The starting design, a helical minibinder of 66 residues, sat with its third helix against bacterial elongation factor Ts, while its first and fourth helices added contacts. All structures and binding effects described here were predicted by computation, and none was measured.

Target: MDKAAKKADRSTNSGVVEAYSHEGRIGVLVEVLCETDFVARNEEFKQLAHDLALQVAAMSPKYVSPDSVPAEVVEEQRNRASEQARSEGKPEAVIEKIANGKLEKYYSEVCLLNQAFIKDQDKTVGELVNEKVAKIGERIQVARFVRFELGESSDKSI

Starting binder: QSEEEQEARAIQALEEAGVDVDELIRALRERGLLPEFVRAVLILIEEMPPERIRESWERRVERAAR

On the binder's third helix, Ile43 rested on the target's His22, Leu54, Ala57 and Ala58, and Leu44 on the target's Ile118 and Lys119. Binder Arg39 hydrogen-bonded to the backbone of target Ala58. Salt bridges joined binder Arg9, Glu47 and Arg59 to target Glu23, Lys119 and Asp122, respectively. Each mutant was made from the best design so far and compared with it.

Leu44Tyr with Glu47Asn scored far below the start. The swaps put a bulky ring where leucine had met target Ile118, and removed the charge paired with target Lys119. Either could have hurt, but the mutant could not be placed reliably on the target.

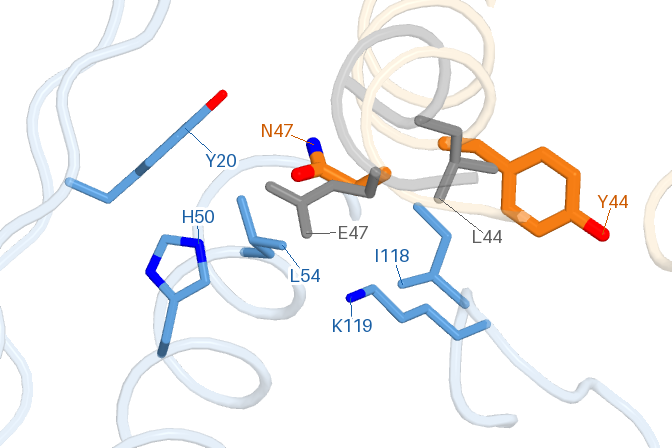
Leu44Tyr and Glu47Asn, with old side chains in gray, new ones in orange, and target residues including Leu54, Ile118 and Lys119 in blue. Each close-up shows one of several predicted models, with close polar atoms joined by dashes; the description keeps to bonds found in a majority of the models.

Arg39Gly with Arg59Gly was predicted to diminish binding. The hydrogen bond to target Ala58 and the salt bridge to target Asp122 disappeared, and neither glycine kept a contact. Glycine may also have loosened the helices.

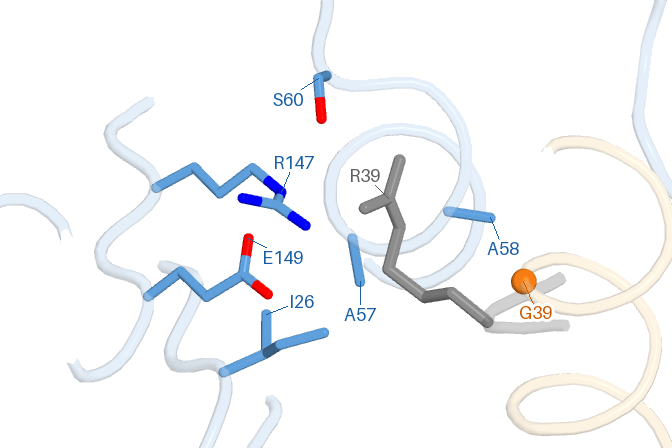
Arg39Gly near target Ala58, Ser60, Arg147 and Glu149.

The mutant carrying Ala40Val, Leu42Phe and Arg63Leu ranked lower. All three positions only grazed the target before and after, so the contacts offered no clear explanation.

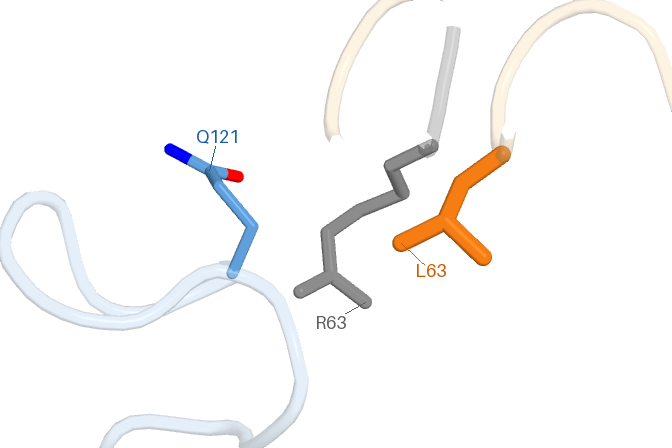
Arg63Leu near target Gln121, with the old binder overlaid on the new pose.

Gln6Arg, Asp22Glu and Ser56Tyr together scored above the start and were carried forward. Where serine had hardly reached the target, binder Tyr56 lay against the target's Met59, Ala116, Ile118 and Gln121 and hydrogen-bonded to the Ala116 backbone. A ring tipped with a hydroxyl plausibly suited this mix of nonpolar side chains and exposed backbone. Binder Arg6 newly leaned on target Arg25 despite their like charges, while binder position 22 stayed out of contact. No swap could take sole credit.

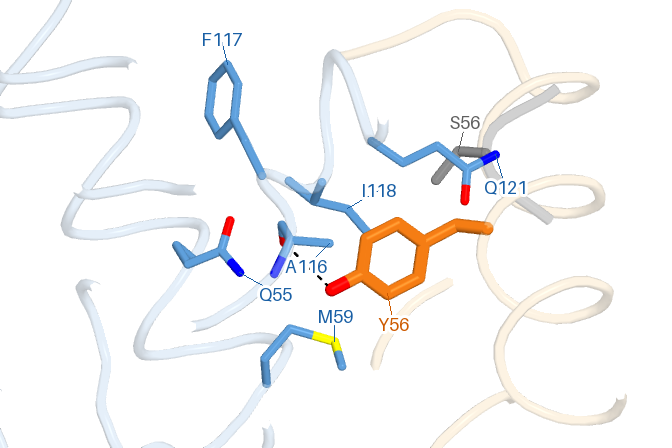
Ser56Tyr among target Met59, Ala116, Ile118 and Gln121.

Glu36Met with Ala40Thr was predicted to boost binding further, and both joined the best design so far. Binder Met36 reached target Met59, where glutamate had made no lasting contact, and binder Thr40 settled against target Ala58 and Ile118. Together they probably covered more of the target's nonpolar surface. Binder Arg6 also gained a hydrogen bond to target His22.

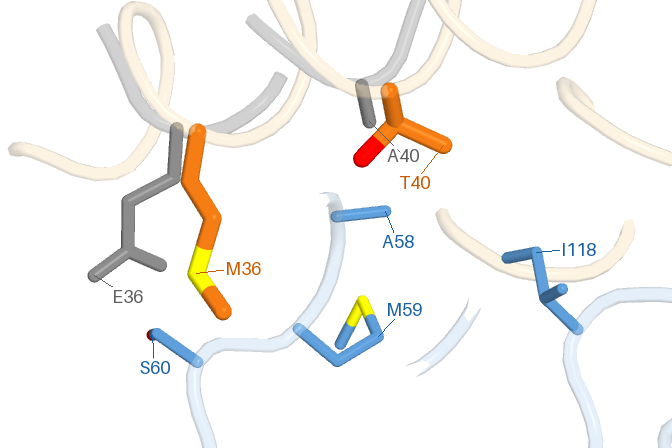
Glu36Met and Ala40Thr beside target Ala58, Met59 and Ile118.

Combining Glu23Gly, Trp57Met and Arg60Met was predicted to be highly damaging. Binder Trp57 had rested on target Met59, and its replacement lost that contact, although binder Met60 picked up target Gln121. Binder position 23 lay off the interface, so any cost of the glycine may have come through the fold.

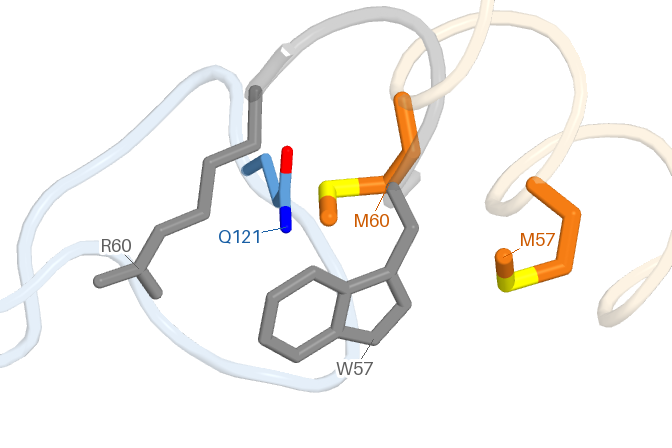
Trp57Met and Arg60Met with target Gln121, the old binder superimposed on the new pose.

With Glu3Asp, Leu42Asn and Trp57Val, the design ranked lower. The shorter aspartate lost the salt bridge to target Arg25, and valine did not reach target Met59. These losses seemed likelier causes than binder position 42, which only brushed target His22 with either side chain.

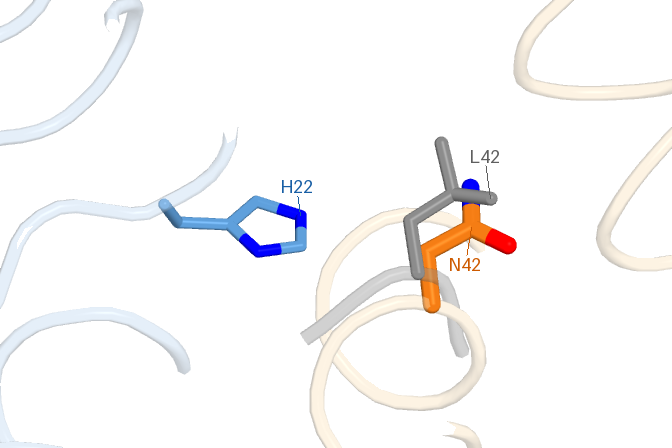
Leu42Asn beside target His22.

Arg9His, Met36Phe and Glu47Thr scored far below the best design so far. The old residues had supplied salt bridges to target Glu23 and Lys119 and contact with target Met59 and Leu54. Losing the charge pairs may have mattered, but no dependable binding pose emerged to show it.

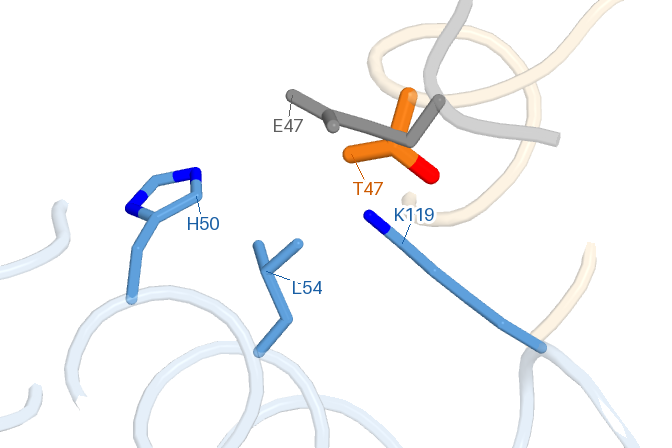
Glu47Thr near target His50, Leu54 and Lys119.

Ile11Ala with Tyr56Gln ranked much lower. Glutamine gave up the ring's contacts with target Met59, Ala116 and Ile118, instead touching target Asp120 and Gln121 and hydrogen-bonding to the latter's backbone. Binder Ile11 had no lasting target contact, so trimming it may have weakened the binder's own packing.

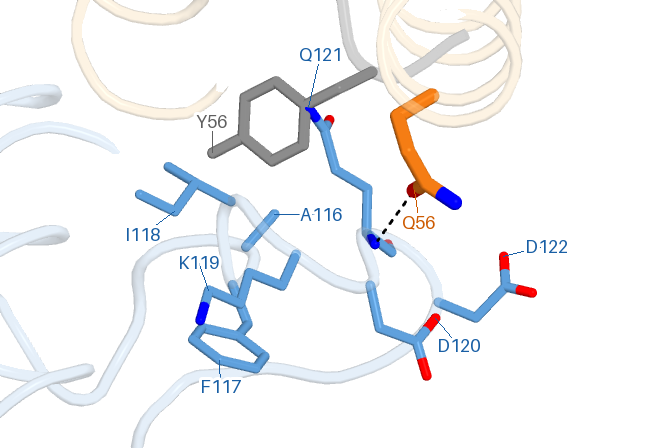
Tyr56Gln near target Ala116, Ile118, Asp120 and Gln121.

Arg6Asn, Leu42Lys and Leu44Lys were predicted to diminish binding sharply. Binder Arg6 had bonded to target His22 and Glu23, and binder Leu44 had lain against target Leu54 and Ile118. A lysine would probably be costly on that nonpolar patch, though the mutant's placement was too uncertain to tell.

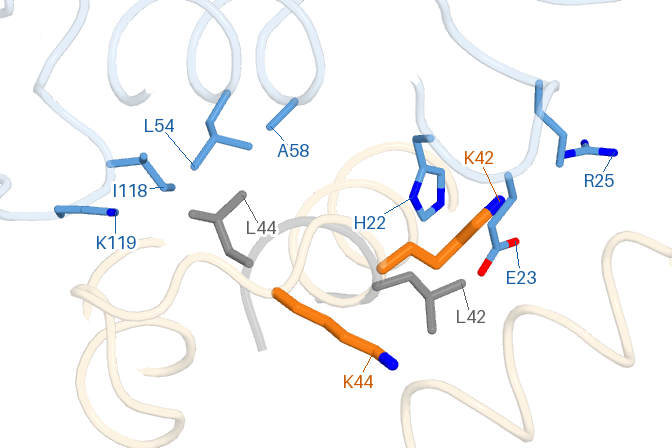
Leu42Lys and Leu44Lys overlaid on the earlier pose, near target His22, Leu54 and Ile118.

The Arg6Gln, Leu44Ile and Tyr56Phe mutant scored far below the best design so far. Glutamine lost the bonds to target His22 and Glu23, and isoleucine kept target Ile118 but lost Leu54. Phenylalanine, lacking a hydroxyl, made no hydrogen bond to target Ala116 and only skimmed the surface. Modest chemical changes had thus thinned several parts of the interface at once.

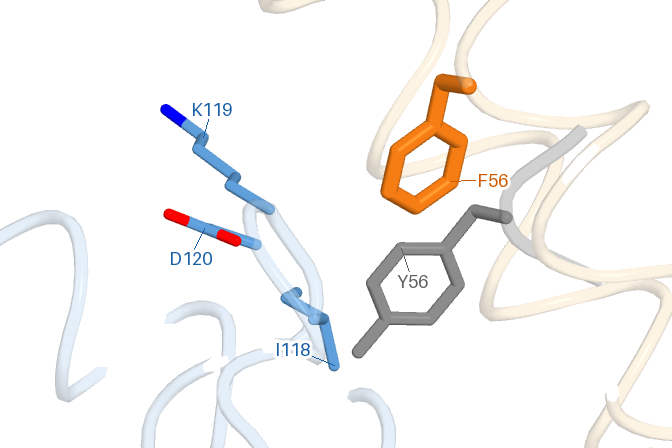
Tyr56Phe near target Ile118, Lys119 and Asp120, with the old binder overlaid on the new pose.

Pairing Arg6Asp with Arg60Ala was predicted to be severely damaging. Aspartate formed a salt bridge with target Arg25, but lost the hydrogen bond to target His22 and put a negative charge beside target Glu23. Since binder Arg60 had made only glancing contact, the charge reversal was the likelier cause.

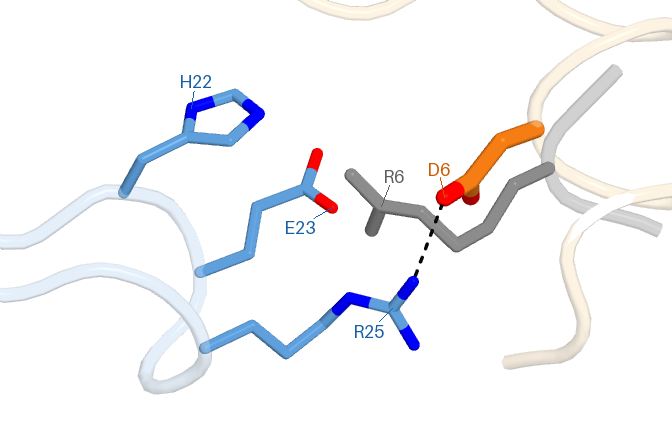
Arg6Asp among target His22, Glu23 and Arg25.

Tyr56Gln with Arg60Met was predicted to be tolerated, ranking about level, and was not carried forward. Glutamine traded the ring's nonpolar contacts for contact with target Lys119 and a hydrogen bond to the backbone of target Gln121, on which binder Met60 also rested. These contacts may have compensated for the ring.

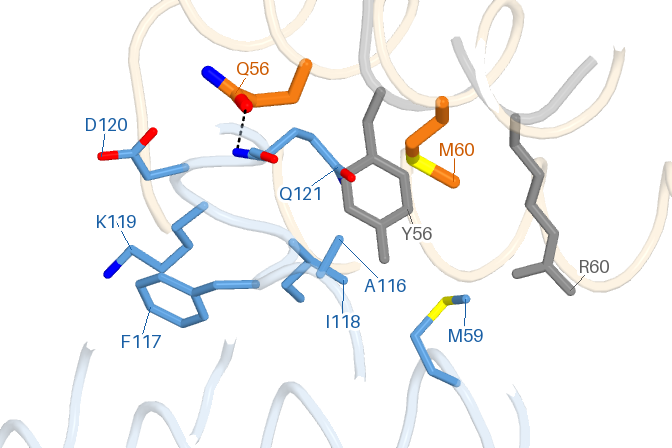
Tyr56Gln and Arg60Met near target Met59, Lys119 and Gln121.

Leu34Val with Tyr56Gln scored about the same as the best design so far, which stayed in place. Binder position 34 remained off the interface, and glutamine again bonded to the backbone of target Gln121. Tyrosine was therefore replaceable in some settings, which suggested that Ile11Ala had contributed to the earlier large drop.

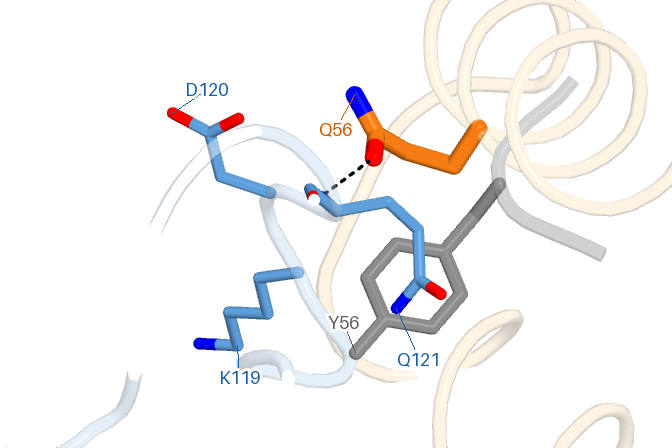
Tyr56Gln beside target Lys119, Asp120 and Gln121, the old binder superimposed on the new pose.

Pro49Ser with Trp57Met ranked lower. As in the other swaps of binder Trp57, its contact with target Met59 vanished, suggesting that the large ring was useful. Binder Pro49 had no lasting target contact but may have shaped its loop.

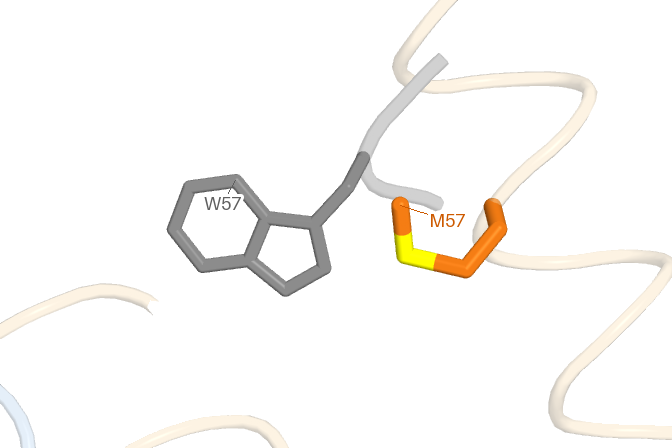
Trp57Met with the old binder overlaid on the new pose and no target residue near enough to draw.

Gln1Ser with Tyr56Gln was predicted to diminish binding. Serine lost only faint contacts with target Glu23 and Arg25, and binder Gln56 bonded to the backbone of target Gln121 as before. The contacts did not clearly explain why this pairing fared worse than the tolerated ones.

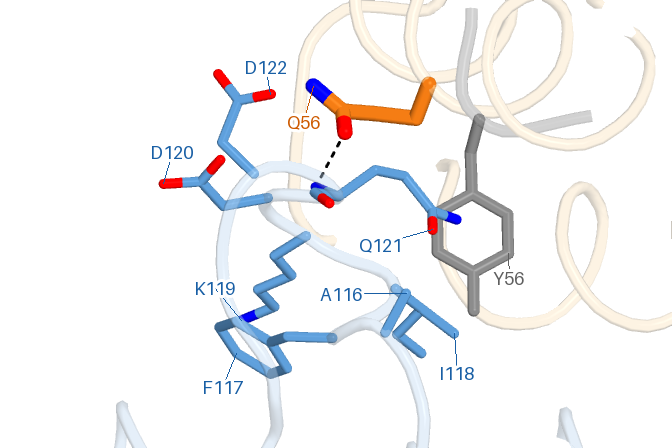
Tyr56Gln among target Ala116, Ile118, Asp120 and Gln121.

Arg9Glu, Glu47Arg and Glu55Gly together ranked far lower. No trustworthy pose was found, but in the earlier arrangement binder Glu9 would have faced target Glu23, and binder Arg47 target Lys119. Turning those attractions into repulsions was a plausible cause.

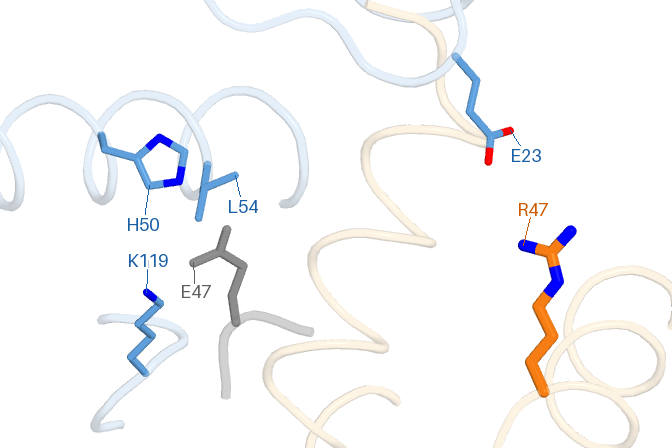
Glu47Arg overlaid on the earlier pose, near target His50, Leu54 and Lys119.

The combination of Glu3Trp, Arg39Tyr and Glu55Thr was predicted to be very damaging. Binder Glu3 had paired with target Arg25, while binder Arg39 had bonded to target Ala58, Ser60 and Glu149. Neutral aromatic side chains could not reproduce the salt bridges, which may explain why the mutant had no well-defined pose.

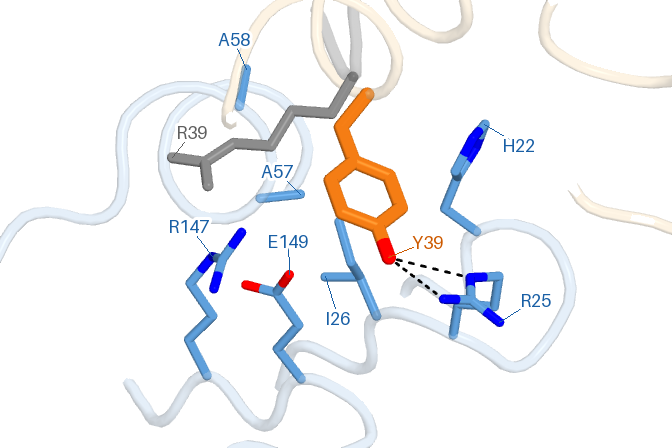
Arg39Tyr near target Ala58, Arg147 and Glu149.

Met48Leu, Glu55Arg and Tyr56Thr scored below the best design so far. Leucine and threonine each touched target Lys119 but lost Ile118, and the hydrogen bonds from binder positions 55 and 56 to target Gln121 and Ala116 were gone. Poorer coverage of this target loop probably contributed.

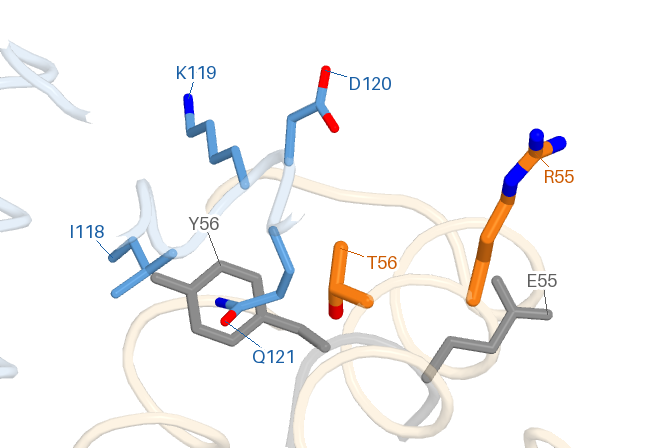
Glu55Arg and Tyr56Thr near target Ile118, Lys119 and Gln121, with the old binder overlaid on the new pose.

The best design overall carried Gln6Arg, Asp22Glu, Glu36Met, Ala40Thr and Ser56Tyr. It ranked far higher than the start, and its interface was predicted with confidence.

Final binder: QSEEEREARAIQALEEAGVDVEELIRALRERGLLPMFVRTVLILIEEMPPERIREYWERRVERAAR

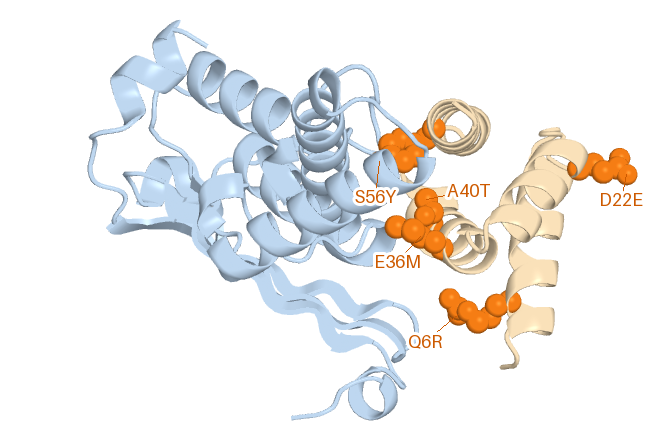
The final complex, with the target in pale blue, the binder in pale orange and side chains that differ from the start as orange spheres.

The predictions favored a largely nonpolar center, with binder Met36, Thr40, Ile43, Leu44, Met48 and Trp57 covering the target surface around Tyr20, Leu54, Ala58, Met59 and Ile118. At binder position 56 they favored tyrosine, which combined packing with a hydrogen bond to the target's backbone. Glutamine kept pace there only in some combinations, and mutants containing phenylalanine or threonine ranked lower.

Around that center, they favored long, complementary charged side chains: binder Glu3 for target Arg25, binder Arg6 and Arg9 for target Glu23, binder Arg39 for target Glu149 and nearby backbone, binder Glu47 for target Lys119, and binder Arg59 for target Asp122. They disfavored removing or reversing these charges, putting lysine or tyrosine at binder position 44, and shrinking binder Trp57. Because every mutant combined swaps, these preferences for single positions remained inferences.